# Minibinder mutations against a Saprospira DUF721 domain-containing protein

The target is a DUF721 domain-containing protein from Saprospira.

Target sequence: MKSLEDLHNSLPYRKSNDDNFGNVLGKMLQVYGLSDKMREFQIRNYWEQQMGPMIAEHTQSIFVKRRKLFVRMRSAPLRQELLYGKAKLLELLNRHLGEEYLKDVVILA

Starting binder sequence: DLERALEEDDEEAIDRGIEEEEARQRREAAANPGDEAELLALLRRYPSAGKQPFWLEFFPGSVMARYYRSL

A model of the two together, with the target as the first chain:
Amino acid sequence: MKSLEDLHNSLPYRKSNDDNFGNVLGKMLQVYGLSDKMREFQIRNYWEQQMGPMIAEHTQSIFVKRRKLFVRMRSAPLRQELLYGKAKLLELLNRHLGEEYLKDVVILA
Amino acid sequence: DLERALEEDDEEAIDRGIEEEEARQRREAAANPGDEAELLALLRRYPSAGKQPFWLEFFPGSVMARYYRSL
């Protein structure tokens, strides 16, 4: 079993090429699906910080599955407002991510 | 249904469930025209101090946009 000390002592490329290590790590995260978790975290933070207190306080849950954002809300009139504007909301979220990652925004009761 | 499709991670079933859910919500919205008064009451509980959320410009026909323009 490799310890953190063994990993630390065996990282010569840590000094030689940070860009190369970062590229390898990024590809590994994409292969194992871990960058989807990073996207979900980014979107969740954006929602909580940027959508305003009314939306944030009335959001029961929010999660990402299959590159779709699911937002569950108790308030029917709020759901109807967001559903009306879902195409623009999708555009705003992808702009924040810097890529067209999300395929859809789904508002749930 | 959509919850089962999500648990099973079945992409085609998820897509079908989303379409059905959104269609259902649009039909319910058309059947309940009183929701605007409820939304306005909710908006008044969150005073904006004269500021609009930046994303509201993308919802120009909405009840929320109309409310913030009237402030």

All structures and changes in binding described here are computational predictions, and none is confirmed by measurement.

## Design 1

Asp9Tyr, Glu38Pro and Leu42Phe together leave the binder much weaker in prediction. No reliable bound structure emerges, so the cause is uncertain. The mutations remove the Asp9 salt bridge to target Arg66, put proline into a helix beside target Pro77, and enlarge a side chain resting against target Met54, His58 and Leu78. The starting sequence remains the working design.

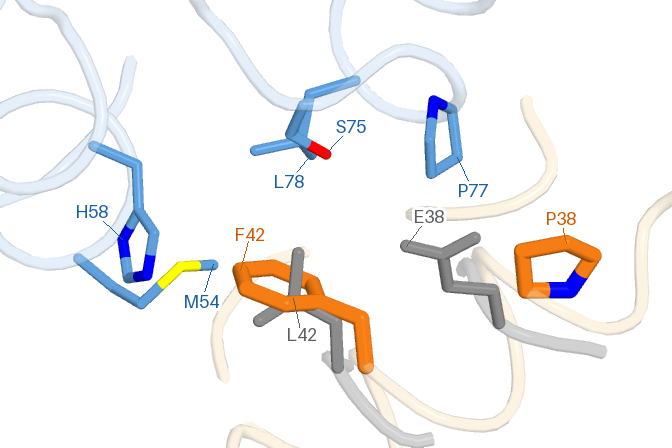
Leu42Phe and Glu38Pro near target Met54, His58, Pro77 and Leu78, with old side chains in gray, new ones in orange and target residues in blue. Throughout, dashed lines are the polar contacts of just the one model drawn; only those that persist from model to model count as bonds in the text.

## Design 2

The Asp9Leu, Glu11Ala, Ala29Lys and Phe59Leu variant should bind far less tightly than the working design. Without its acids at 9 and 11, the binder loses salt bridges to target Arg66 and Lys103, a plausible cost on this basic surface. Lys29 still meets target Gln80, while Leu59 shifts from target Gly85 to Glu81.

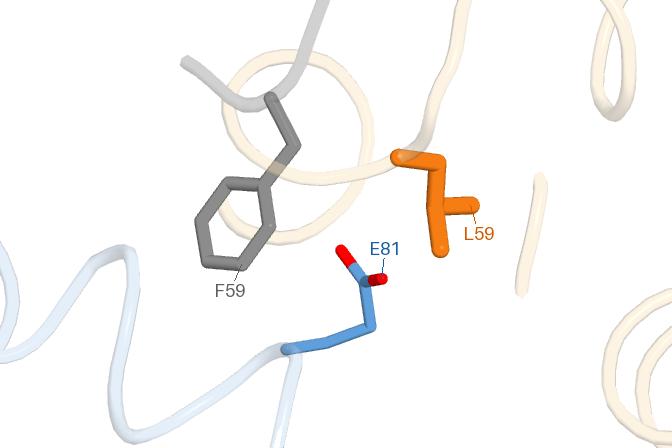
Phe59Leu beside target Glu81, with the earlier binder superposed on the new pose.

## Design 3

The Ile14Ser, Ile18Ala and Glu21Asp variant, modelled with the target, appears much weaker. Ile18 lies against target Lys68, Phe70 and Val106, whereas alanine reaches only Val106. Positions 14 and 21 merely graze the target before and after. Reduced nonpolar coverage may contribute, but no mutation is tested alone.

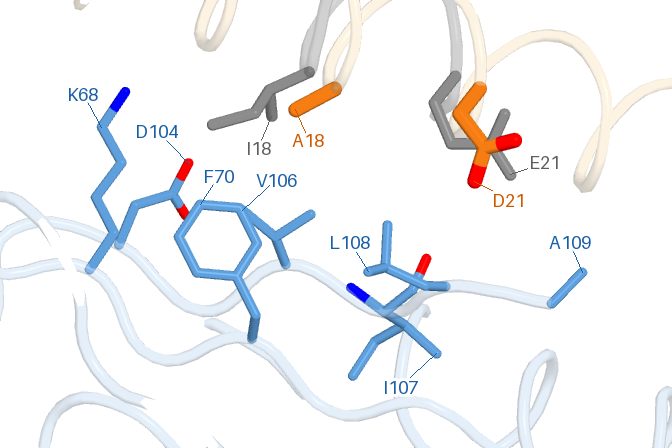
Ile18Ala and Glu21Asp near target Lys68, Phe70, Val106 and Leu108.

## Design 4

Glu11Trp, Glu22Val, Phe54Ser and Phe59Tyr greatly weaken predicted binding. Trp11 lies along target Lys65, Arg66 and Lys68 but cannot form glutamate's salt bridges. Val22 gives up the bridge to target Lys86, and Ser54 hardly reaches target Gln50. Tyr59 adds hydrogen bonds to the target backbone at Leu82 and Gly85, apparently too little compensation.

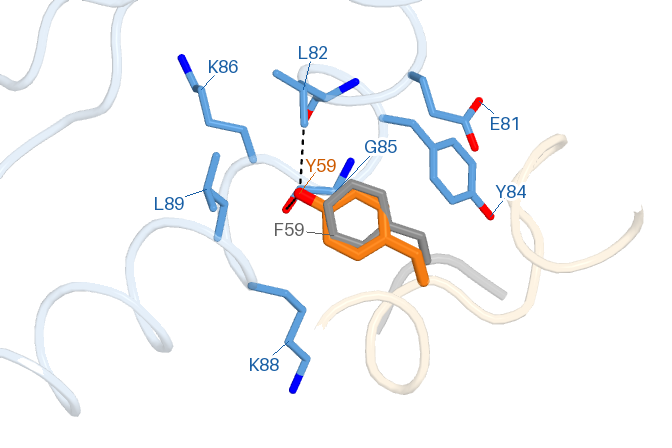
Phe59Tyr near target Leu82, Tyr84 and Gly85.

## Design 5

The Leu6Ile, Glu22Asp, Asp35Leu and Met64Ile variant should bind more tightly, and it becomes the working design. Leu35 covers target Ala76, Pro77 and Gln80, a largely nonpolar patch with which aspartate has little contact. The shorter Asp22 keeps the bridge to target Lys86 without crowding the like-charged target Asp104. Ile6 retains target Phe63 and Phe70, and Ile64 keeps a backbone hydrogen bond to target Glu81. Binder Phe54 also gains target Met51, Leu89 and Leu92. Better packing and less repulsion may both contribute.

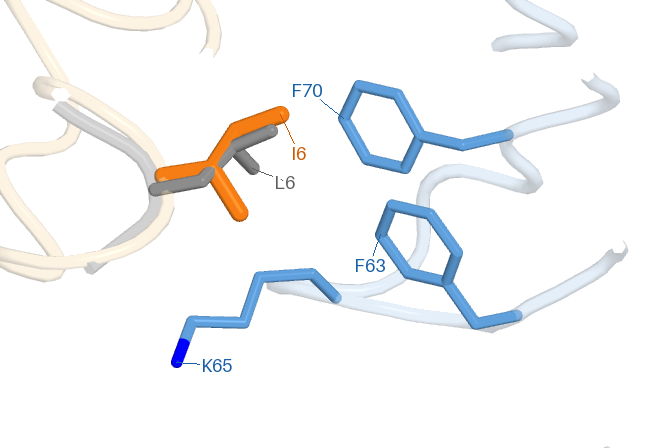
Leu6Ile beside target Phe63, Lys65 and Phe70.

## Design 6

Modelled in the complex, the Asp22Tyr, Gln25Met, Leu35Phe and Leu39Tyr variant seems a weaker binder. Tyr22 trades the salt bridge to target Lys86 for packing and a hydrogen bond to the target's Ile107 backbone. Met25 touches target Leu108 but loses glutamine's hydrogen bonds to target Arg79 and Ile107. Phe35 and Tyr39 keep their neighbours, with Tyr39 adding a hydrogen bond to target Glu81. The lost polar pairings may outweigh these gains.

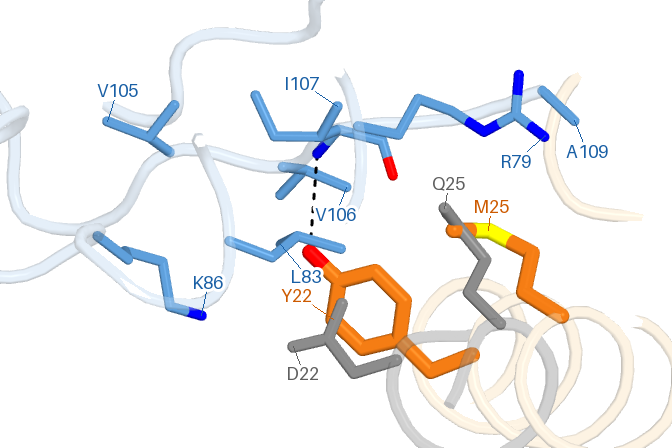
Gln25Met and Asp22Tyr near target Arg79, Leu83, Lys86 and Ile107.

## Design 7

Ile18Lys, Glu38Leu and Leu39Ser leave the binder with lower predicted affinity. Lys18 forms a salt bridge with target Asp104 but leaves target Phe70. Leu38 settles against target Pro77, while Ser39 largely withdraws from target Pro77 and Glu81. With gains and losses mixed, the contacts offer no clear explanation.

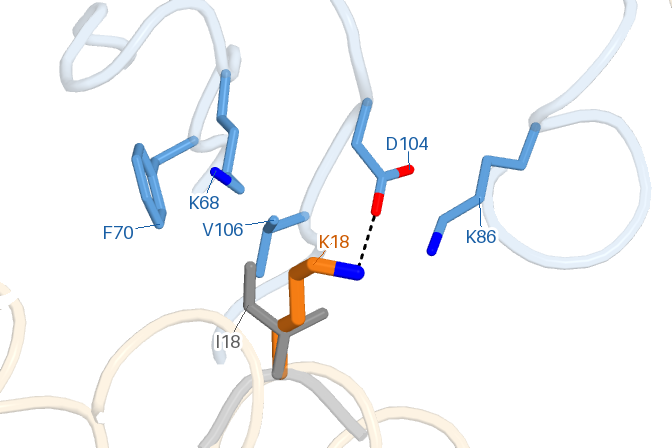
Ile18Lys near target Lys68, Phe70, Asp104 and Val106.

## Design 8

The Glu3Ser, Ile6Arg, Ile18Met and Leu39Asp variant is expected to bind far less tightly, and its placement on the target is unreliable. Ser3 cannot keep the salt bridge to target Arg72, and Met18 alters the side chain facing target Val106. Arg6 brings charge to the site of target Phe63 and Phe70, and Asp39 could repel target Glu81.

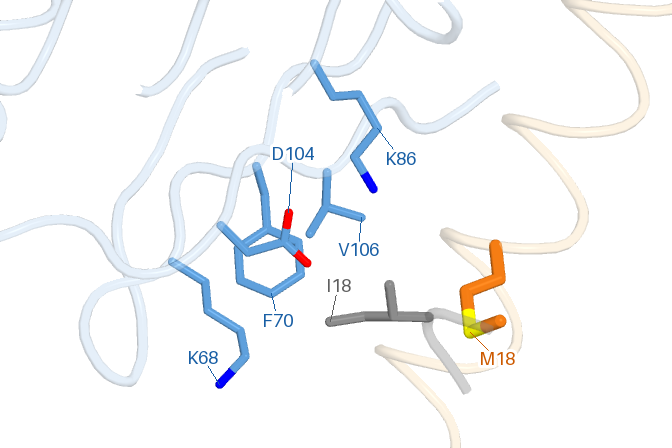
Ile18Met near target Lys68, Phe70 and Val106, with the variant superposed on the earlier pose.

## Design 9

The modelled Ile6Tyr, Ala29Thr and Ile64Lys variant appears much weaker. The bulkier Tyr6 leaves target Phe63 for Lys65 and Arg66, and binder Asp9 and Glu11 lose contacts there, suggesting displacement. Lys64 loses its hold on target Glu81 despite their opposite charges. Thr29 stays against target Gln80.

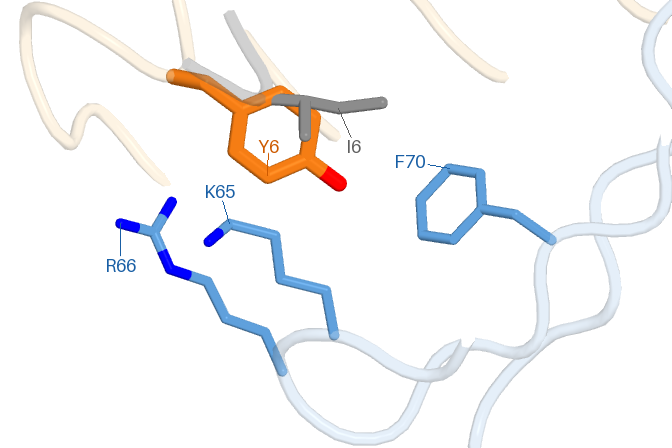
Ile6Tyr near target Lys65, Arg66 and Phe70, with the earlier binder superposed on the new pose.

## Design 10

Ile18Asn, Arg24Met, Arg26Gln and Leu39Gly leave predicted binding about the same. Asn18 keeps target Val106 and gains a hydrogen bond to target Asp104, while positions 24 and 26 make little contact either way. Gly39 gives up most of leucine's packing, but binder Leu2 and Ile6 gain target Leu108. Large nonpolar residues at 18 and 39 thus seem dispensable in this combination. The working design is unchanged.

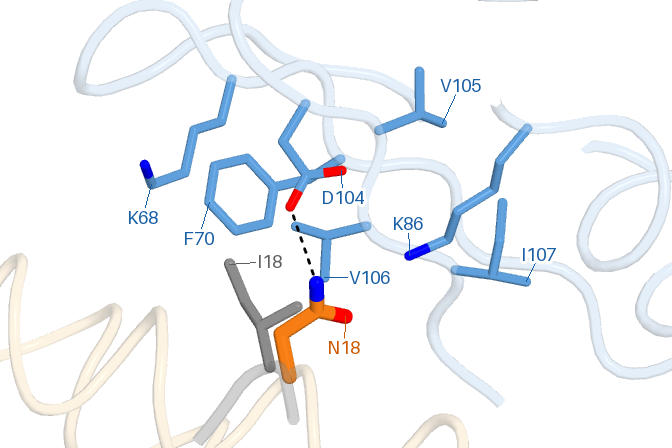
Ile18Asn near target Phe70, Asp104 and Val106.

## Design 11

The Ile6Val, Ile14Trp and Ser62His variant should bind much less tightly. The smaller Val6 loses target Phe63 and Phe70, while Trp14 expands a marginal contact into packing against target Lys65, Arg66 and Phe70. His62 loses serine's light contact with target Glu81. Bulk at 14 apparently does not offset the losses.

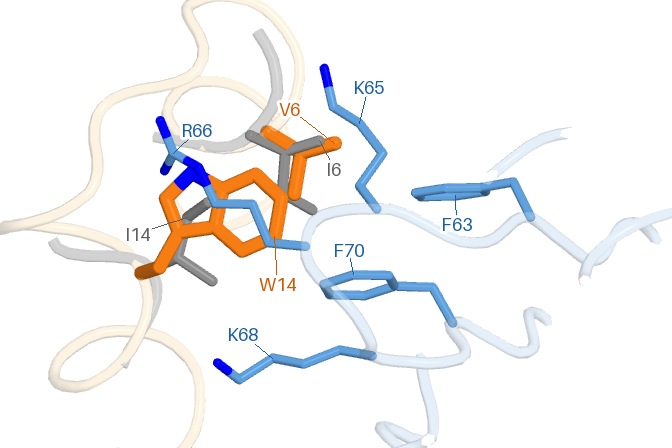
Ile14Trp and Ile6Val near target Phe63, Lys65, Arg66 and Phe70.

## Design 12

In the modelled complex, the Ala29Gln, Phe58Glu and Ile64Ala variant seems no different as a binder. Gln29 still meets target Gln80. Glu58 preserves contact with target Lys88 and Leu92 and adds a salt bridge to that lysine. Ala64 keeps the hydrogen bond to target Glu81, which uses the binder's backbone and needs no large side chain. These mutations are not carried forward.

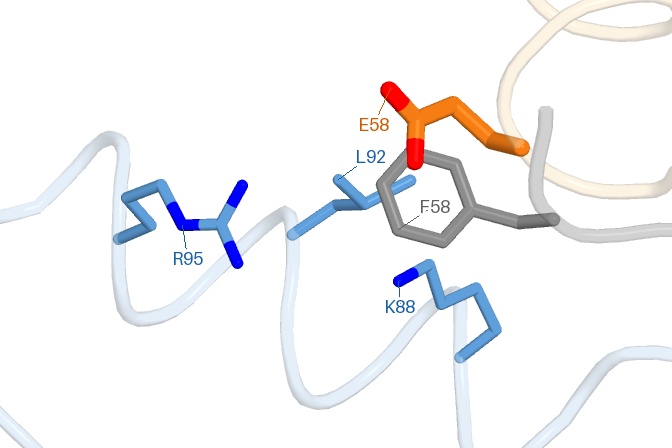
Phe58Glu near target Lys88, Leu92 and Arg95.

## Design 13

Glu11Lys, Ile14Leu, Leu35Pro and Tyr46Asn sharply lower predicted affinity. Tyr46 spans target Pro53, Met54, Glu57 and His58 and hydrogen-bonds to Glu57, whereas asparagine retains only Met54. Lys11 replaces a salt bridge to target Arg66 with a like charge, and Pro35 keeps only target Pro77. Leu14 gains packing against target Phe70, but the losses appear to dominate.

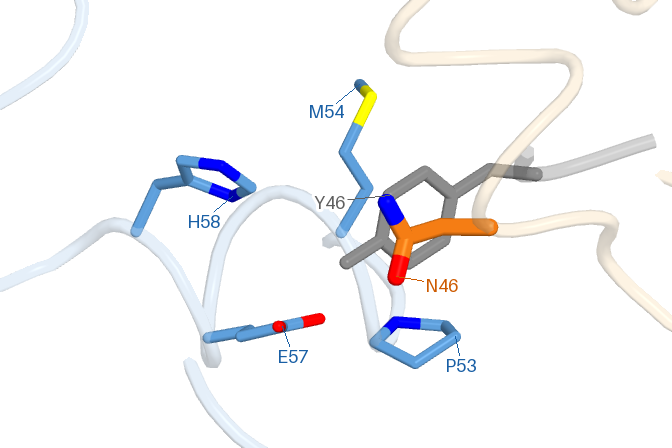
Tyr46Asn near target Pro53, Met54, Glu57 and His58.

## Design 14

The Asp9Gln, Ile14Asp and Glu28Asp variant should bind less tightly. Neutral Gln9 loses the salt bridges to target Lys65 and Arg66 and the backbone hydrogen bond to Arg66. Asp14 picks up that arginine, but binder Glu11 loses its own bridge to it. Position 28 stays clear of the target. An acid at 14 seems a poor substitute for one at 9.

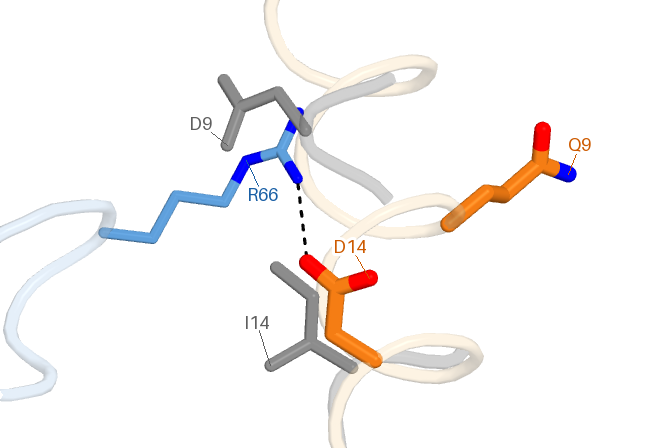
Asp9Gln and Ile14Asp near target Arg66, with the earlier binder superposed on the new pose.

## Design 15

The Glu11Asp, Leu35Met and Leu39Trp variant appears weaker when modelled. The shorter Asp11 pairs with target Lys68 instead of Arg66, and Met35 loses target Gln80. Trp39 adds target Leu78, but binder Leu43 loses target Met54, possibly because the large ring shifts their shared helix.

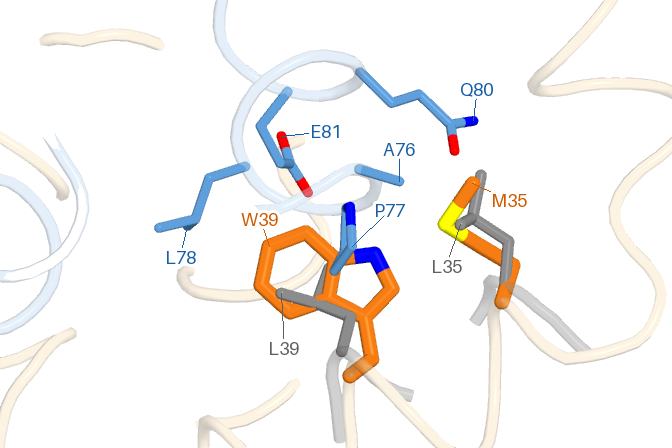
Leu35Met and Leu39Trp near target Ala76, Pro77, Leu78, Gln80 and Glu81.

## Design 16

Glu21Tyr, Phe54Pro and Phe59Glu leave the binder stronger in prediction, and this becomes the working design. Where Glu21 only brushes the target's C-terminal end, tyrosine lies against Leu108 and hydrogen-bonds to the Ala109 backbone, using both ring and polar character. Pro54 trades target Met51, Leu89 and Leu92 for Gln50 and may stiffen its loop. Glu59 moves from target Gly85 and Lys88 to Tyr84. The individual contributions are unresolved.

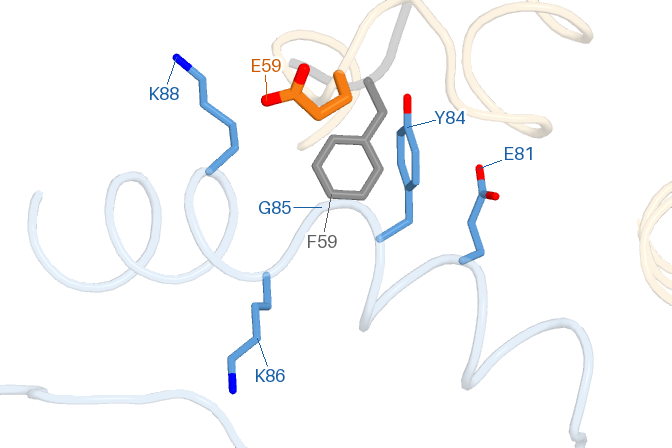
Phe59Glu near target Tyr84, Gly85 and Lys88.

## Design 17

The Asp15Leu, Leu39Val, Leu42Ile and Glu59Lys variant is expected to bind less tightly. Leu15 touches target Lys68 but cannot form aspartate's salt bridge. Val39 exchanges target Leu78 for Pro77, and Ile42 loses target His58, suggesting a poorer fit for these β-branched residues. Lys59 stays against target Tyr84 despite the charge reversal.

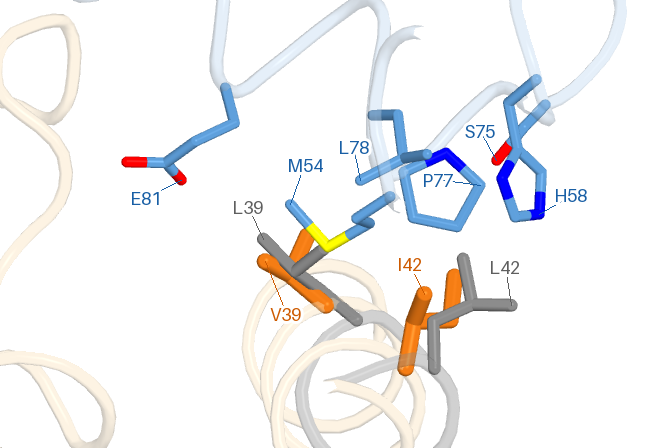
Leu42Ile and Leu39Val near target Met54, His58, Pro77 and Leu78.

## Design 18

The modelled Leu2Met, Ile6Met and Ser62Asn variant seems a weaker binder. Neither methionine holds a lasting contact, so packing against target Phe63 and Phe70 disappears from position 6. Binder Glu3 also loses target Arg72, suggesting that the first helix loosens. Asn62 keeps target Tyr84 but loses serine's hydrogen bond to target Glu81.

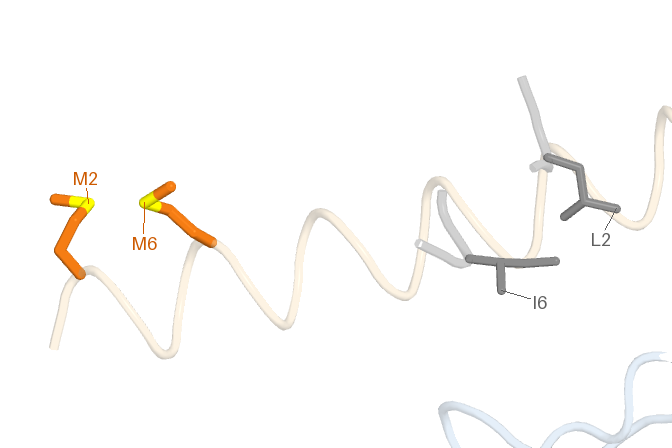
Ile6Met and Leu2Met, with the earlier binder superposed on the new pose and no target residue near enough to draw.

## Design 19

Ile14Asp, Tyr46Ile, Phe58Leu and Ile64Gly leave the binder much weaker in prediction, with no dependable model of the complex. Ile46 lacks the ring and hydroxyl that suit the site around target Met54 and Glu57. The other mutations alter side chains resting on target Lys68, Gly85 and Glu81, and Gly64 may destabilize its helix. The cause remains uncertain.

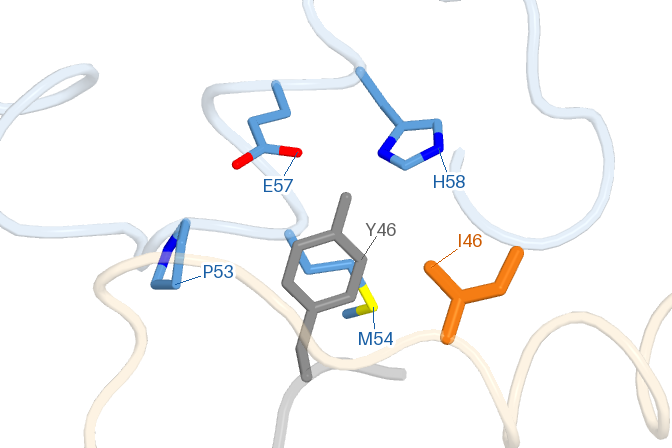
Tyr46Ile near target Pro53, Met54, Glu57 and His58, with the variant superposed on the earlier pose.

## Resulting binder and target preferences

Design 16 is the best overall and is predicted to bind more tightly than the start. It carries Leu6Ile, Glu21Tyr, Glu22Asp, Asp35Leu, Phe54Pro, Phe59Glu and Met64Ile.

Final binder sequence: DLERAIEEDDEEAIDRGIEEYDARQRREAAANPGLEAELLALLRRYPSAGKQPPWLEFEPGSVIARYYRSL

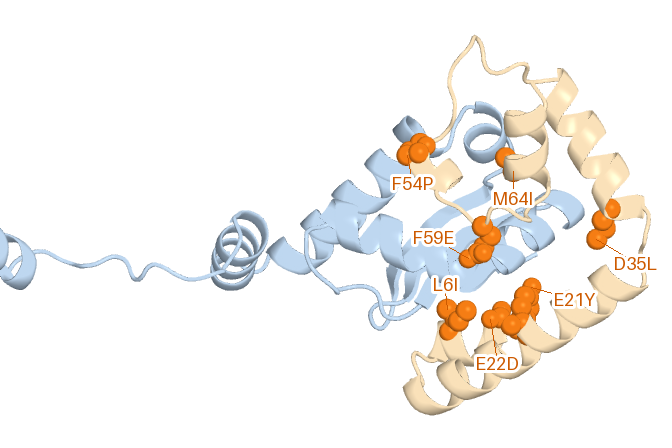
The final complex, with the target in pale blue, the binder in pale orange and side chains differing from the start as orange spheres.

Because the mutations come in groups, preferences at individual positions are inferences. The predictions favor acids at binder positions 3, 9, 11, 15 and 22, facing target Arg72, Arg66, Lys103, Lys68 and Lys86. They favor medium-sized aliphatic residues on the nonpolar patches: Ile6 on target Phe63 and Phe70, Leu35 on target Ala76 and Pro77, and Leu42 on target Met54 and Leu78. Binder Tyr21 and Tyr46 combine packing with hydrogen bonding, at target Leu108 and Ala109 and around target Glu57, respectively. Binder Gln25 supplies hydrogen bonds to target Arg79 and Ile107, while Ser62 and the backbone at 63 and 64 hold target Glu81.

Binder positions 18, 39, 58 and 64 tolerate some replacements but accompany predicted losses with others. The predictions disfavor removing the interface acids, moving away from isoleucine at 6 or leucine at 35 and 42, replacing Tyr46, and placing large aromatics at 39.